Mutating a minibinder against a bacterial cupin

The target is a bacterial cupin protein, possibly a single domain of it, and the binder is a helical minibinder of 67 residues.

Target sequence: MTHRMKWTQLSESVYAPNSDIVKVDFKDISTLKEKVINSPDKRIRICAHKNSSDHLHEMLIVIAKGSYIRPHKHANKSESFHIIEGLLDVIIFDETGNIREIIPMGSPTSGKCFFYRLLAPHFHTLFLHTELVVFHETTNGPFNKEDTVYASWSPPQAALENVSTFLLDLESRIKLNQTDSII

Starting binder sequence: QDITLEELYNYLKRYPRYFEFFERMLEARENGDKEALKEIKEEYKQMIDEYYDEDMDEIDDAMLKLF

The two are predicted to dock like this:
């Protein structure tokens, strides 16, 4: 008997469990880190839930610098992040795209916030400071795509030139916010 | 907010399986082949059901509008 299939690959970026007892170890994460560099959207996740119909969705996510997470909010559900490795900011926006809050996050040993949860729908995205970030995300299921609302002021995922411009502008806006906070 | 054909082309060429469907759909549209479009659409729906990726929902919506 071979144990080669701990995970089923659902897409370039998504793995699902082949067992009803789901265990994720450092070897699993290391494998995702190797794969994420060549992923077209620079993010890969292991789903720790059976399928999209489950009432509790948990993911282990590896994301690389430059990945575009389109600013979005979740109607009728909440989400939380637990940073396992690396440094990122959660960027909270108002309804018109102004930065409302920047939440610097890192692993528990970083001295930064390591856990955050959105209890209400707020537009948000992630901005990476390290080349890789590993985190655990928890959210409500079942999955319903109507529960995700993309920010109209943000470029669509496929608009690669506009995405590049948006990400450069976002970086500048974050740096200005950090400069203003010194005063 | 609508994804253009050029944007979708440049995005999908990084995803070989999606790109194959995109090219087949464009050819059928150019030829005015409504029966081919219908068949390709059903194969595409089957593919996204089997090869499910929640992060691709926006792309799937854009593709389905083209059929």
């Amino acid at each position: 008997m071979t144990h080669r299939m701990k995970w089923t690959q659902l897409s370039e970026s998504v793995y699902a469990p082949n067992s009803d007892i789901v265990k994720v170890d450092f070897k699993d994460i290391s494998t995702l880190k190797e794969k994420v560099i060549n992923s077209p959207d620079k993010r890969i996740r292991i789903c720790a839930h059976k399928n999209s119909s489950d009432h509790l969705h948990e993911m282990l996510i590896v994301i690389a610098k430059g990945s575009y997470i389109r600013p979005h909010k979740h109607a009728n559900k909440s989400e939380s992040f637990h940073i396992i490795e690396g440094l990122l900011d959660v960027i909270i926006f108002d309804e018109t795209g102004n930065i409302r809050e920047i939440i610097p996050m890192g692993s528990p040993t970083s001295g930064k916030c390591f856990f955050y949860r959105l209890l209400a729908p707020h537009f948000h995205t992630l901005f990476l400071h390290t080349e890789l970030v590993v985190f655990h995300e928890t959210t409500n299921g079942p999955f319903n795509k109507e529960d995700t609302v993309y920010a109209s002021w943000s470029p669509p995922q496929a608009a690669l030139e506009n995405v590049s411009t948006f990400l450069l502008d976002l970086e500048s806006r974050i740096k200005l916010n950090q400069t203003d906070s010194i005063i | 907010q609508d994804i253009t054909l050029e944007e979708l082309y440049n995005y999908l060429k990084r995803y070989p399986r999606y790109f194959e469907f995109f090219e087949r759909m464009l050819e059928a549209r150019e030829n005015g082949d409504k029966e081919a479009l219908k068949e390709i659409k059903e194969e595409y729906k089957q593919m996204i059901d089997e090869y499910y990726d929640e992060d691709m929902d926006e792309i799937d919506d854009a593709m389905l509008k083209l059929f």

The binder rests mainly on its first and fourth helices and the loops beside them. Binder Y11, R14 and Y15 gather around the target's P40–D41 loop, while I3 and E7 lie against the loop running from target P156 to A159. Opposite charges meet along the other side, with binder D53, D55, E58 and D61 facing target R45, R43, R70 and K145. Each round mutates the parent, the best design so far. All structures here are computed, and a higher or lower rank reflects a change in predicted binding, with nothing measured.

Round 1. I3K + Y52F + D57K. In the parent, loop residue I3 packs against target P156 and A158, loop residue Y52 against F143, and D57 of helix 4 against F143 and K145. The variant ranks about level, so the parent stays. K3 has no steady contact, F52 touches target S52 and F143, and K57 keeps only K145. Binder D61 loses its salt bridge to K145, while E58 gains packing on target Y150 and Q157. The losses and gains may cancel.

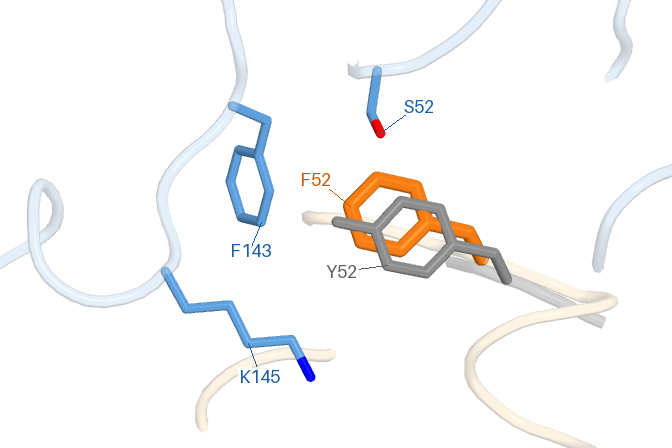
Y52F beside target S52, F143 and K145, with the old side chain gray, the new one orange and target residues blue. Dashes in these pictures mark polar contacts in a single prediction; the description keeps to bonds found in a majority of the models.

Round 2. R14W + Y51L + D61V. R14, in helix 1, hydrogen-bonds to the target's P40 backbone, pairs with D41 and touches L160. Y51, in helix 3, rests on target L10, and D61, in helix 4, pairs with K145. This combination ranks far lower, with no reliable placement on the target. Two salt-bridging side chains become hydrophobic at once, a plausible cause, though the mutations cannot be separated.

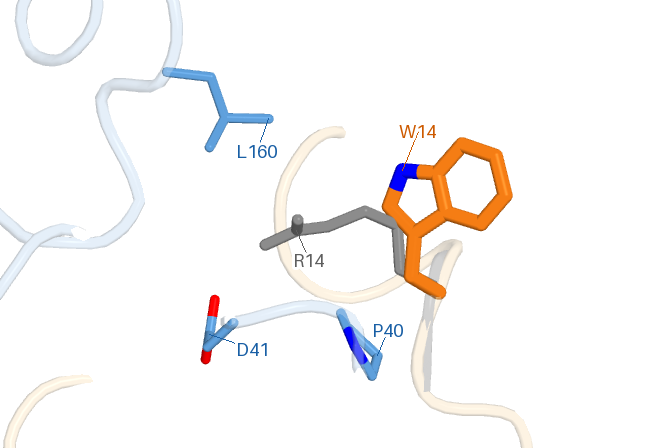
R14W with target P40, D41 and L160.

Round 3. E7F + Y51N + D55M. E7 of helix 1 lies on target A158 and A159, Y51 on L10, and D55 of helix 4 forms salt bridges with R43 and R45. The rank drops sharply, and the complex is too uncertain to read. Methionine cannot balance the arginines' charge, which may matter, but either other mutation could contribute.

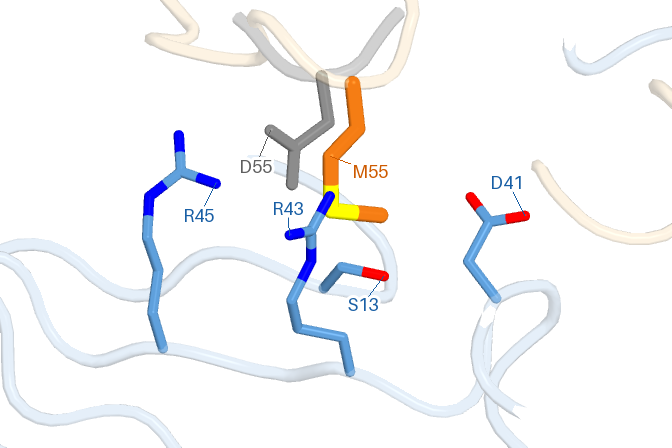
D55M with target S13, D41, R43 and R45.

Round 4. Y11H + Y52E + D57Q. Y11, in helix 1, hydrogen-bonds to target D41 and packs against D41, Q157 and A158. Y52 and D57 both touch target F143. The result ranks far below the parent and has no dependable binding pose. Histidine may be too short to span the loops that Y11 links, and glutamate is probably a poor neighbor for the F143 ring.

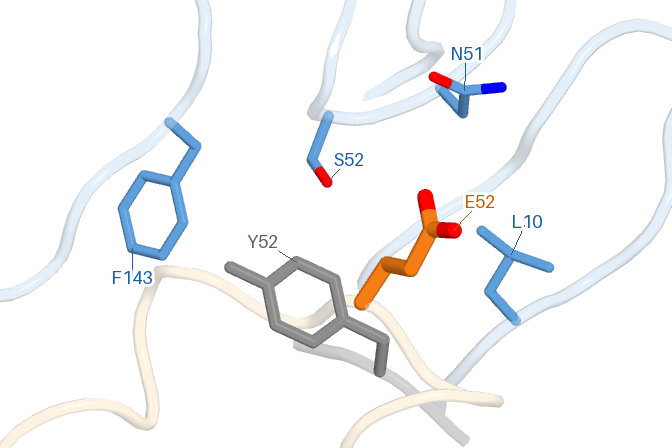
Y52E among target L10, N51, S52 and F143.

Round 5. E7W + D55E + D61N. E7 touches target A158 and A159, D55 pairs with R43 and R45, and D61 with K145. Together the mutations rank much lower, and the binder's position becomes uncertain. Charge is kept at position 55, so the trouble could be glutamate's extra length, the bulk of W7 or the lost charge at 61.

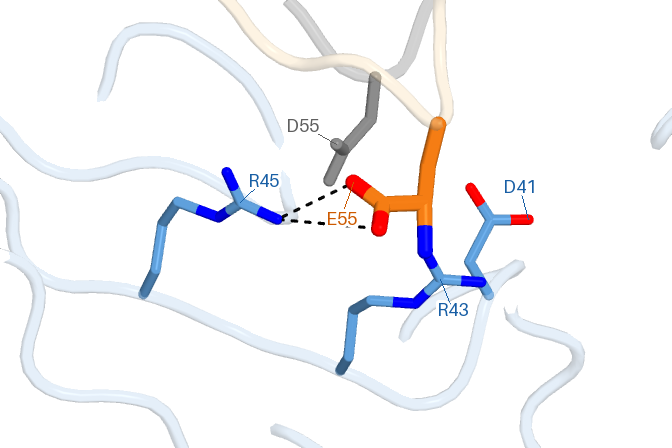
D55E facing target D41, R43 and R45.

Round 6. Y11N. The tyrosine reaches from target D41 across to Q157 and A158. This single mutation ranks far lower and leaves no trustworthy pose. Asparagine can hydrogen-bond, but it lacks the ring's reach and packing surface, which are probably what tie these target loops to the binder. Losing Y11 could also account for round 4.

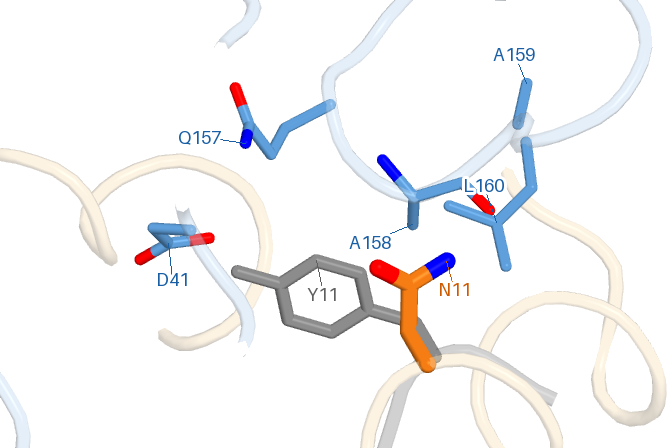
Y11N with target D41, Q157, A158, A159 and L160.

Round 7. Y11H + Y52L + D61E. The parent's Y11 links target D41 with Q157 and A158, Y52 lies on F143, and D61 pairs with K145. Again the variant ranks far lower, without a settled place on the target. Given round 6, Y11H is the leading suspect, suggesting that a smaller ring does not replace tyrosine.

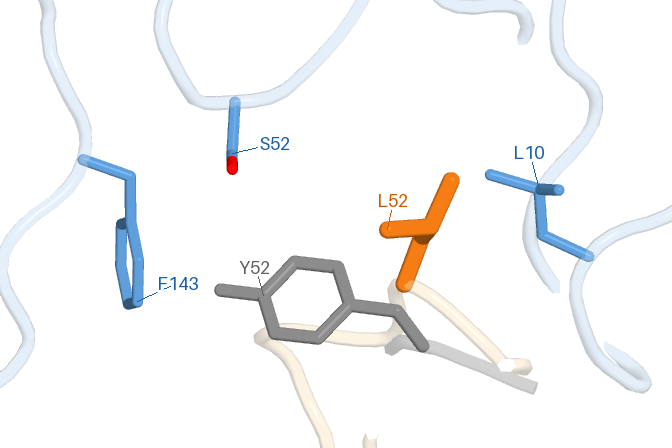
Y52L near target L10, S52 and F143.

Round 8. Q1M. The binder's N-terminal glutamine hydrogen-bonds to the backbone of target S152. The rank is essentially unchanged, and the mutation is not kept. M1 packs on target P155 and P156 instead, apparently an even trade of a polar contact for a nonpolar one.

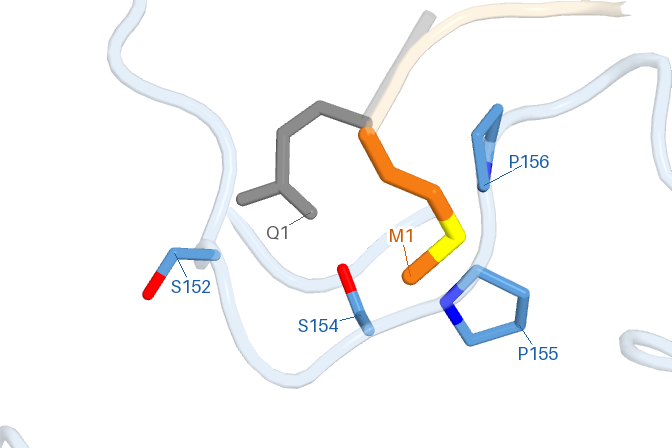
Q1M beside target S152, S154, P155 and P156.

Round 9. E7D + R17S + Y52H. E7 rests on target A158 and A159, R17 in helix 2 has no steady target contact, and Y52 packs on F143. The variant ranks higher and becomes the parent. D7 keeps both alanines, S17 still has no steady partner, and H52 only grazes target L10. Binder I59 gains packing on A158. These modest shifts do not clearly explain the gain, and no mutation can be credited alone.

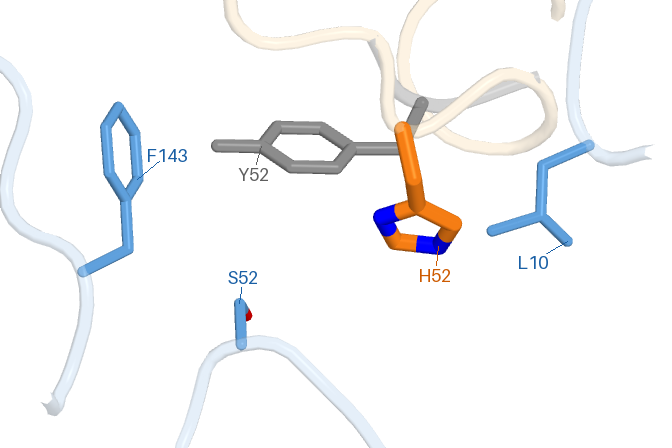
Y52H with target L10, S52 and F143.

Round 10. Y11P + E50I + Y51W. Y11 still engages target D41, Q157 and A158. In helix 3, E50 brushes target L10, and Y51 now rests on S11. The design ranks far lower, with no credible complex. Proline removes the tyrosine's contacts and probably disturbs helix 1, so little can be learned about the other mutations.

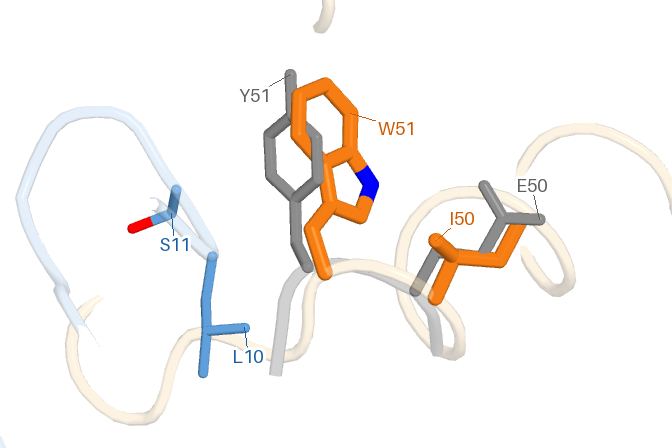
Y51W and E50I beside target L10 and S11.

Round 11. R14Y. The arginine hydrogen-bonds to the target's P40 backbone, pairs with D41, and packs on P40 and L160. Its replacement ranks far below the parent. Y14 retains only packing on P40, and binder Y11 loses its packing on D41. This loop seems to need a flexible, positive hydrogen-bond donor, which would also fit the result with tryptophan in round 2.

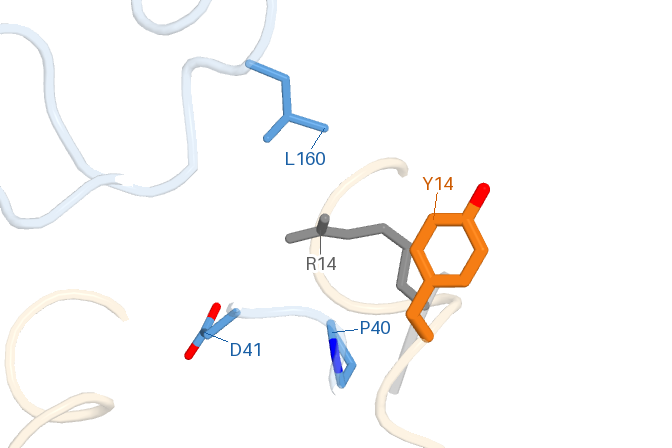
R14Y with target P40, D41 and L160.

Round 12. I3F. The isoleucine sits on target P156 and A158. With phenylalanine the design ranks lower. F3 keeps these contacts and adds A159, but binder D7 loses A158 and R14 loses L160. The ring probably nudges helix 1 out of place, costing more than its extra contact provides.

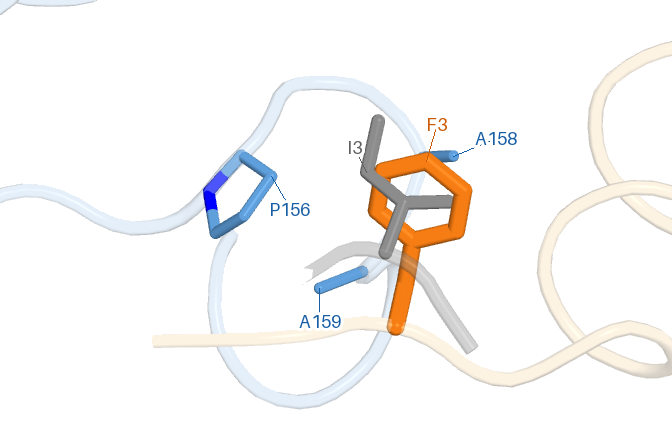
I3F against target P156, A158 and A159.

Round 13. Q1M + F21Y + Y51V. Q1 now only skims target S152 and P156, F21 in helix 2 has no steady target contact, and Y51 lies on S11. This set ranks higher and is carried forward. M1 packs on target P156 and N162, Y21 stays out of contact, and V51 fits against L10, S11 and V14. Binder P16 gains packing on target E12 and E58 on Y150, while the D7–A159 and E58–P156 contacts and the D53–S11 hydrogen bond disappear (binder residue first). Compact valine may sit better on this strand surface, although it is never tested alone.

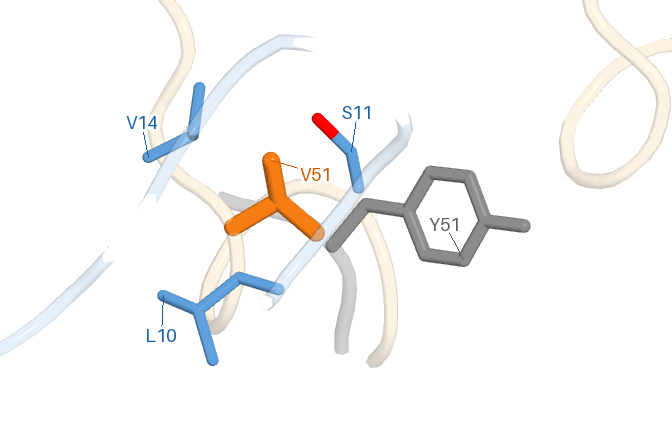
Y51V with target L10, S11 and V14.

Round 14. Y15Q. This loop tyrosine packs on target E12, P40 and D41 and hydrogen-bonds to D41. The glutamine variant ranks higher and takes over as parent. Q15 keeps the hydrogen bond and the P40 packing. Elsewhere, binder D49 and H52 gain hydrogen bonds to target S52 and H49, respectively. Against that, binder E58 loses packing on R70, I59 leaves A158, and E54 comes close to the like-charged target E79. The slimmer side chain probably lets the binder settle differently while still holding D41.

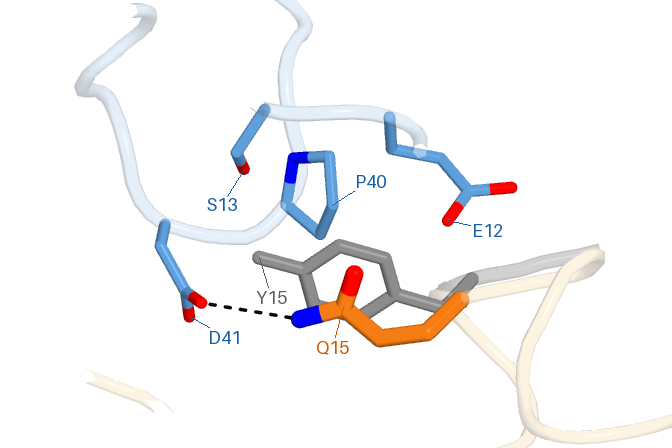
Y15Q beside target E12, S13, P40 and D41.

Round 15. D61E. The aspartate forms a salt bridge with target K145. The rank holds about steady, and the parent is retained. E61 has no steady target contact, so this bridge appears to contribute little. That also makes D61E a less likely cause of the drop in round 7.

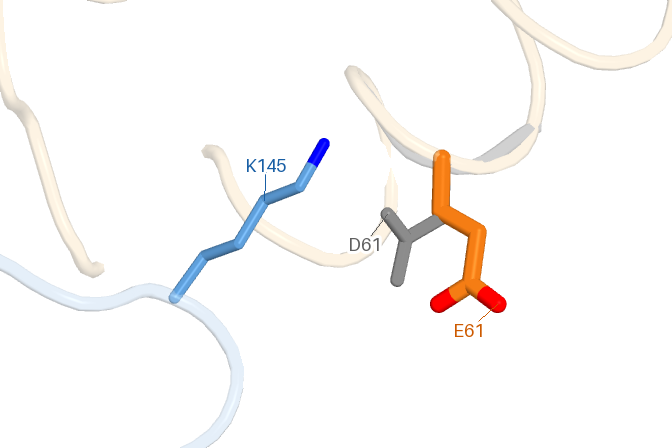
D61E near target K145.

Round 16. Q15K + E50Q + E54I. Q15 holds target P40 and D41, and E50 packs on L10. E54, in helix 4, pairs with target K77, makes a backbone hydrogen bond to Y150, and lies near the acidic E79 and E137. The variant ranks far lower and cannot be placed reliably. Isoleucine would relieve the repulsion but forfeit the salt bridge, leaving a nonpolar group among charges. That, or a poor fit of K15, could be responsible.

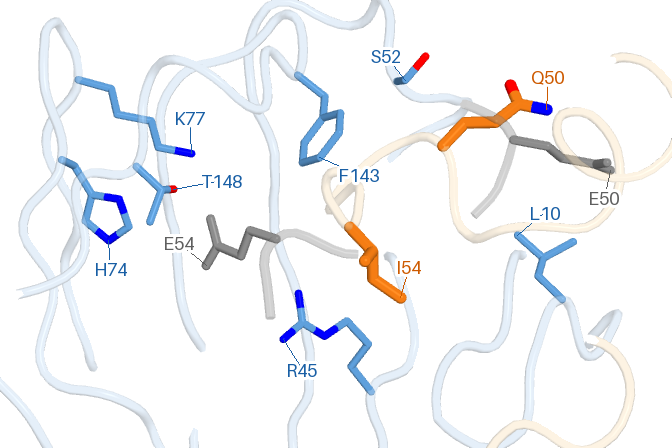
E54I and E50Q with target L10, R45, S52, H74, K77, F143 and T148.

The best design is the one from round 14, carrying Q1M + E7D + Y15Q + R17S + F21Y + Y51V + Y52H. It ranks far higher than the start, and its interface is predicted with confidence.

Final binder sequence: MDITLEDLYNYLKRQPSYFEYFERMLEARENGDKEALKEIKEEYKQMIDEVHDEDMDEIDDAMLKLF

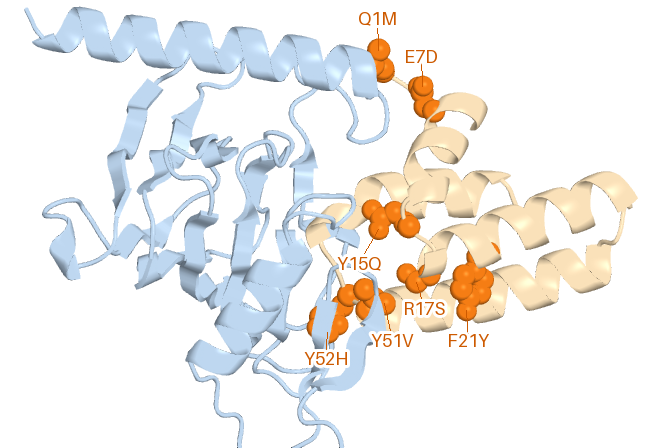
The final complex, with the target pale blue, the binder pale orange and side chains that differ from the start as orange spheres.

The predictions favor a binder anchored on the target's P40–D41 loop. The clearest preferences are tyrosine at binder position 11, linking D41 to Q157 and A158, and arginine at 14, hydrogen-bonding to the P40 backbone. At 15, glutamine serves better than tyrosine while still reaching D41. Shrinking Y11 or putting an aromatic ring at 14 is best avoided, and isoleucine suits the P156–A158 surface better than phenylalanine at 3.

Evidence elsewhere is less direct, coming from combined mutations and modelled contacts. The best model has a compact valine at 51 on target L10, S11 and V14, histidine at 52 bonding to target H49, and serine at 17 bonding to target E12. Acidic binder residues meet the target's basic ones: D53 with R45, E54 with K77, D55 with R43 and R45, and E58 with R70. The predictions favor keeping these, whereas the outlying bridge from binder D61 to target K145 appears dispensable.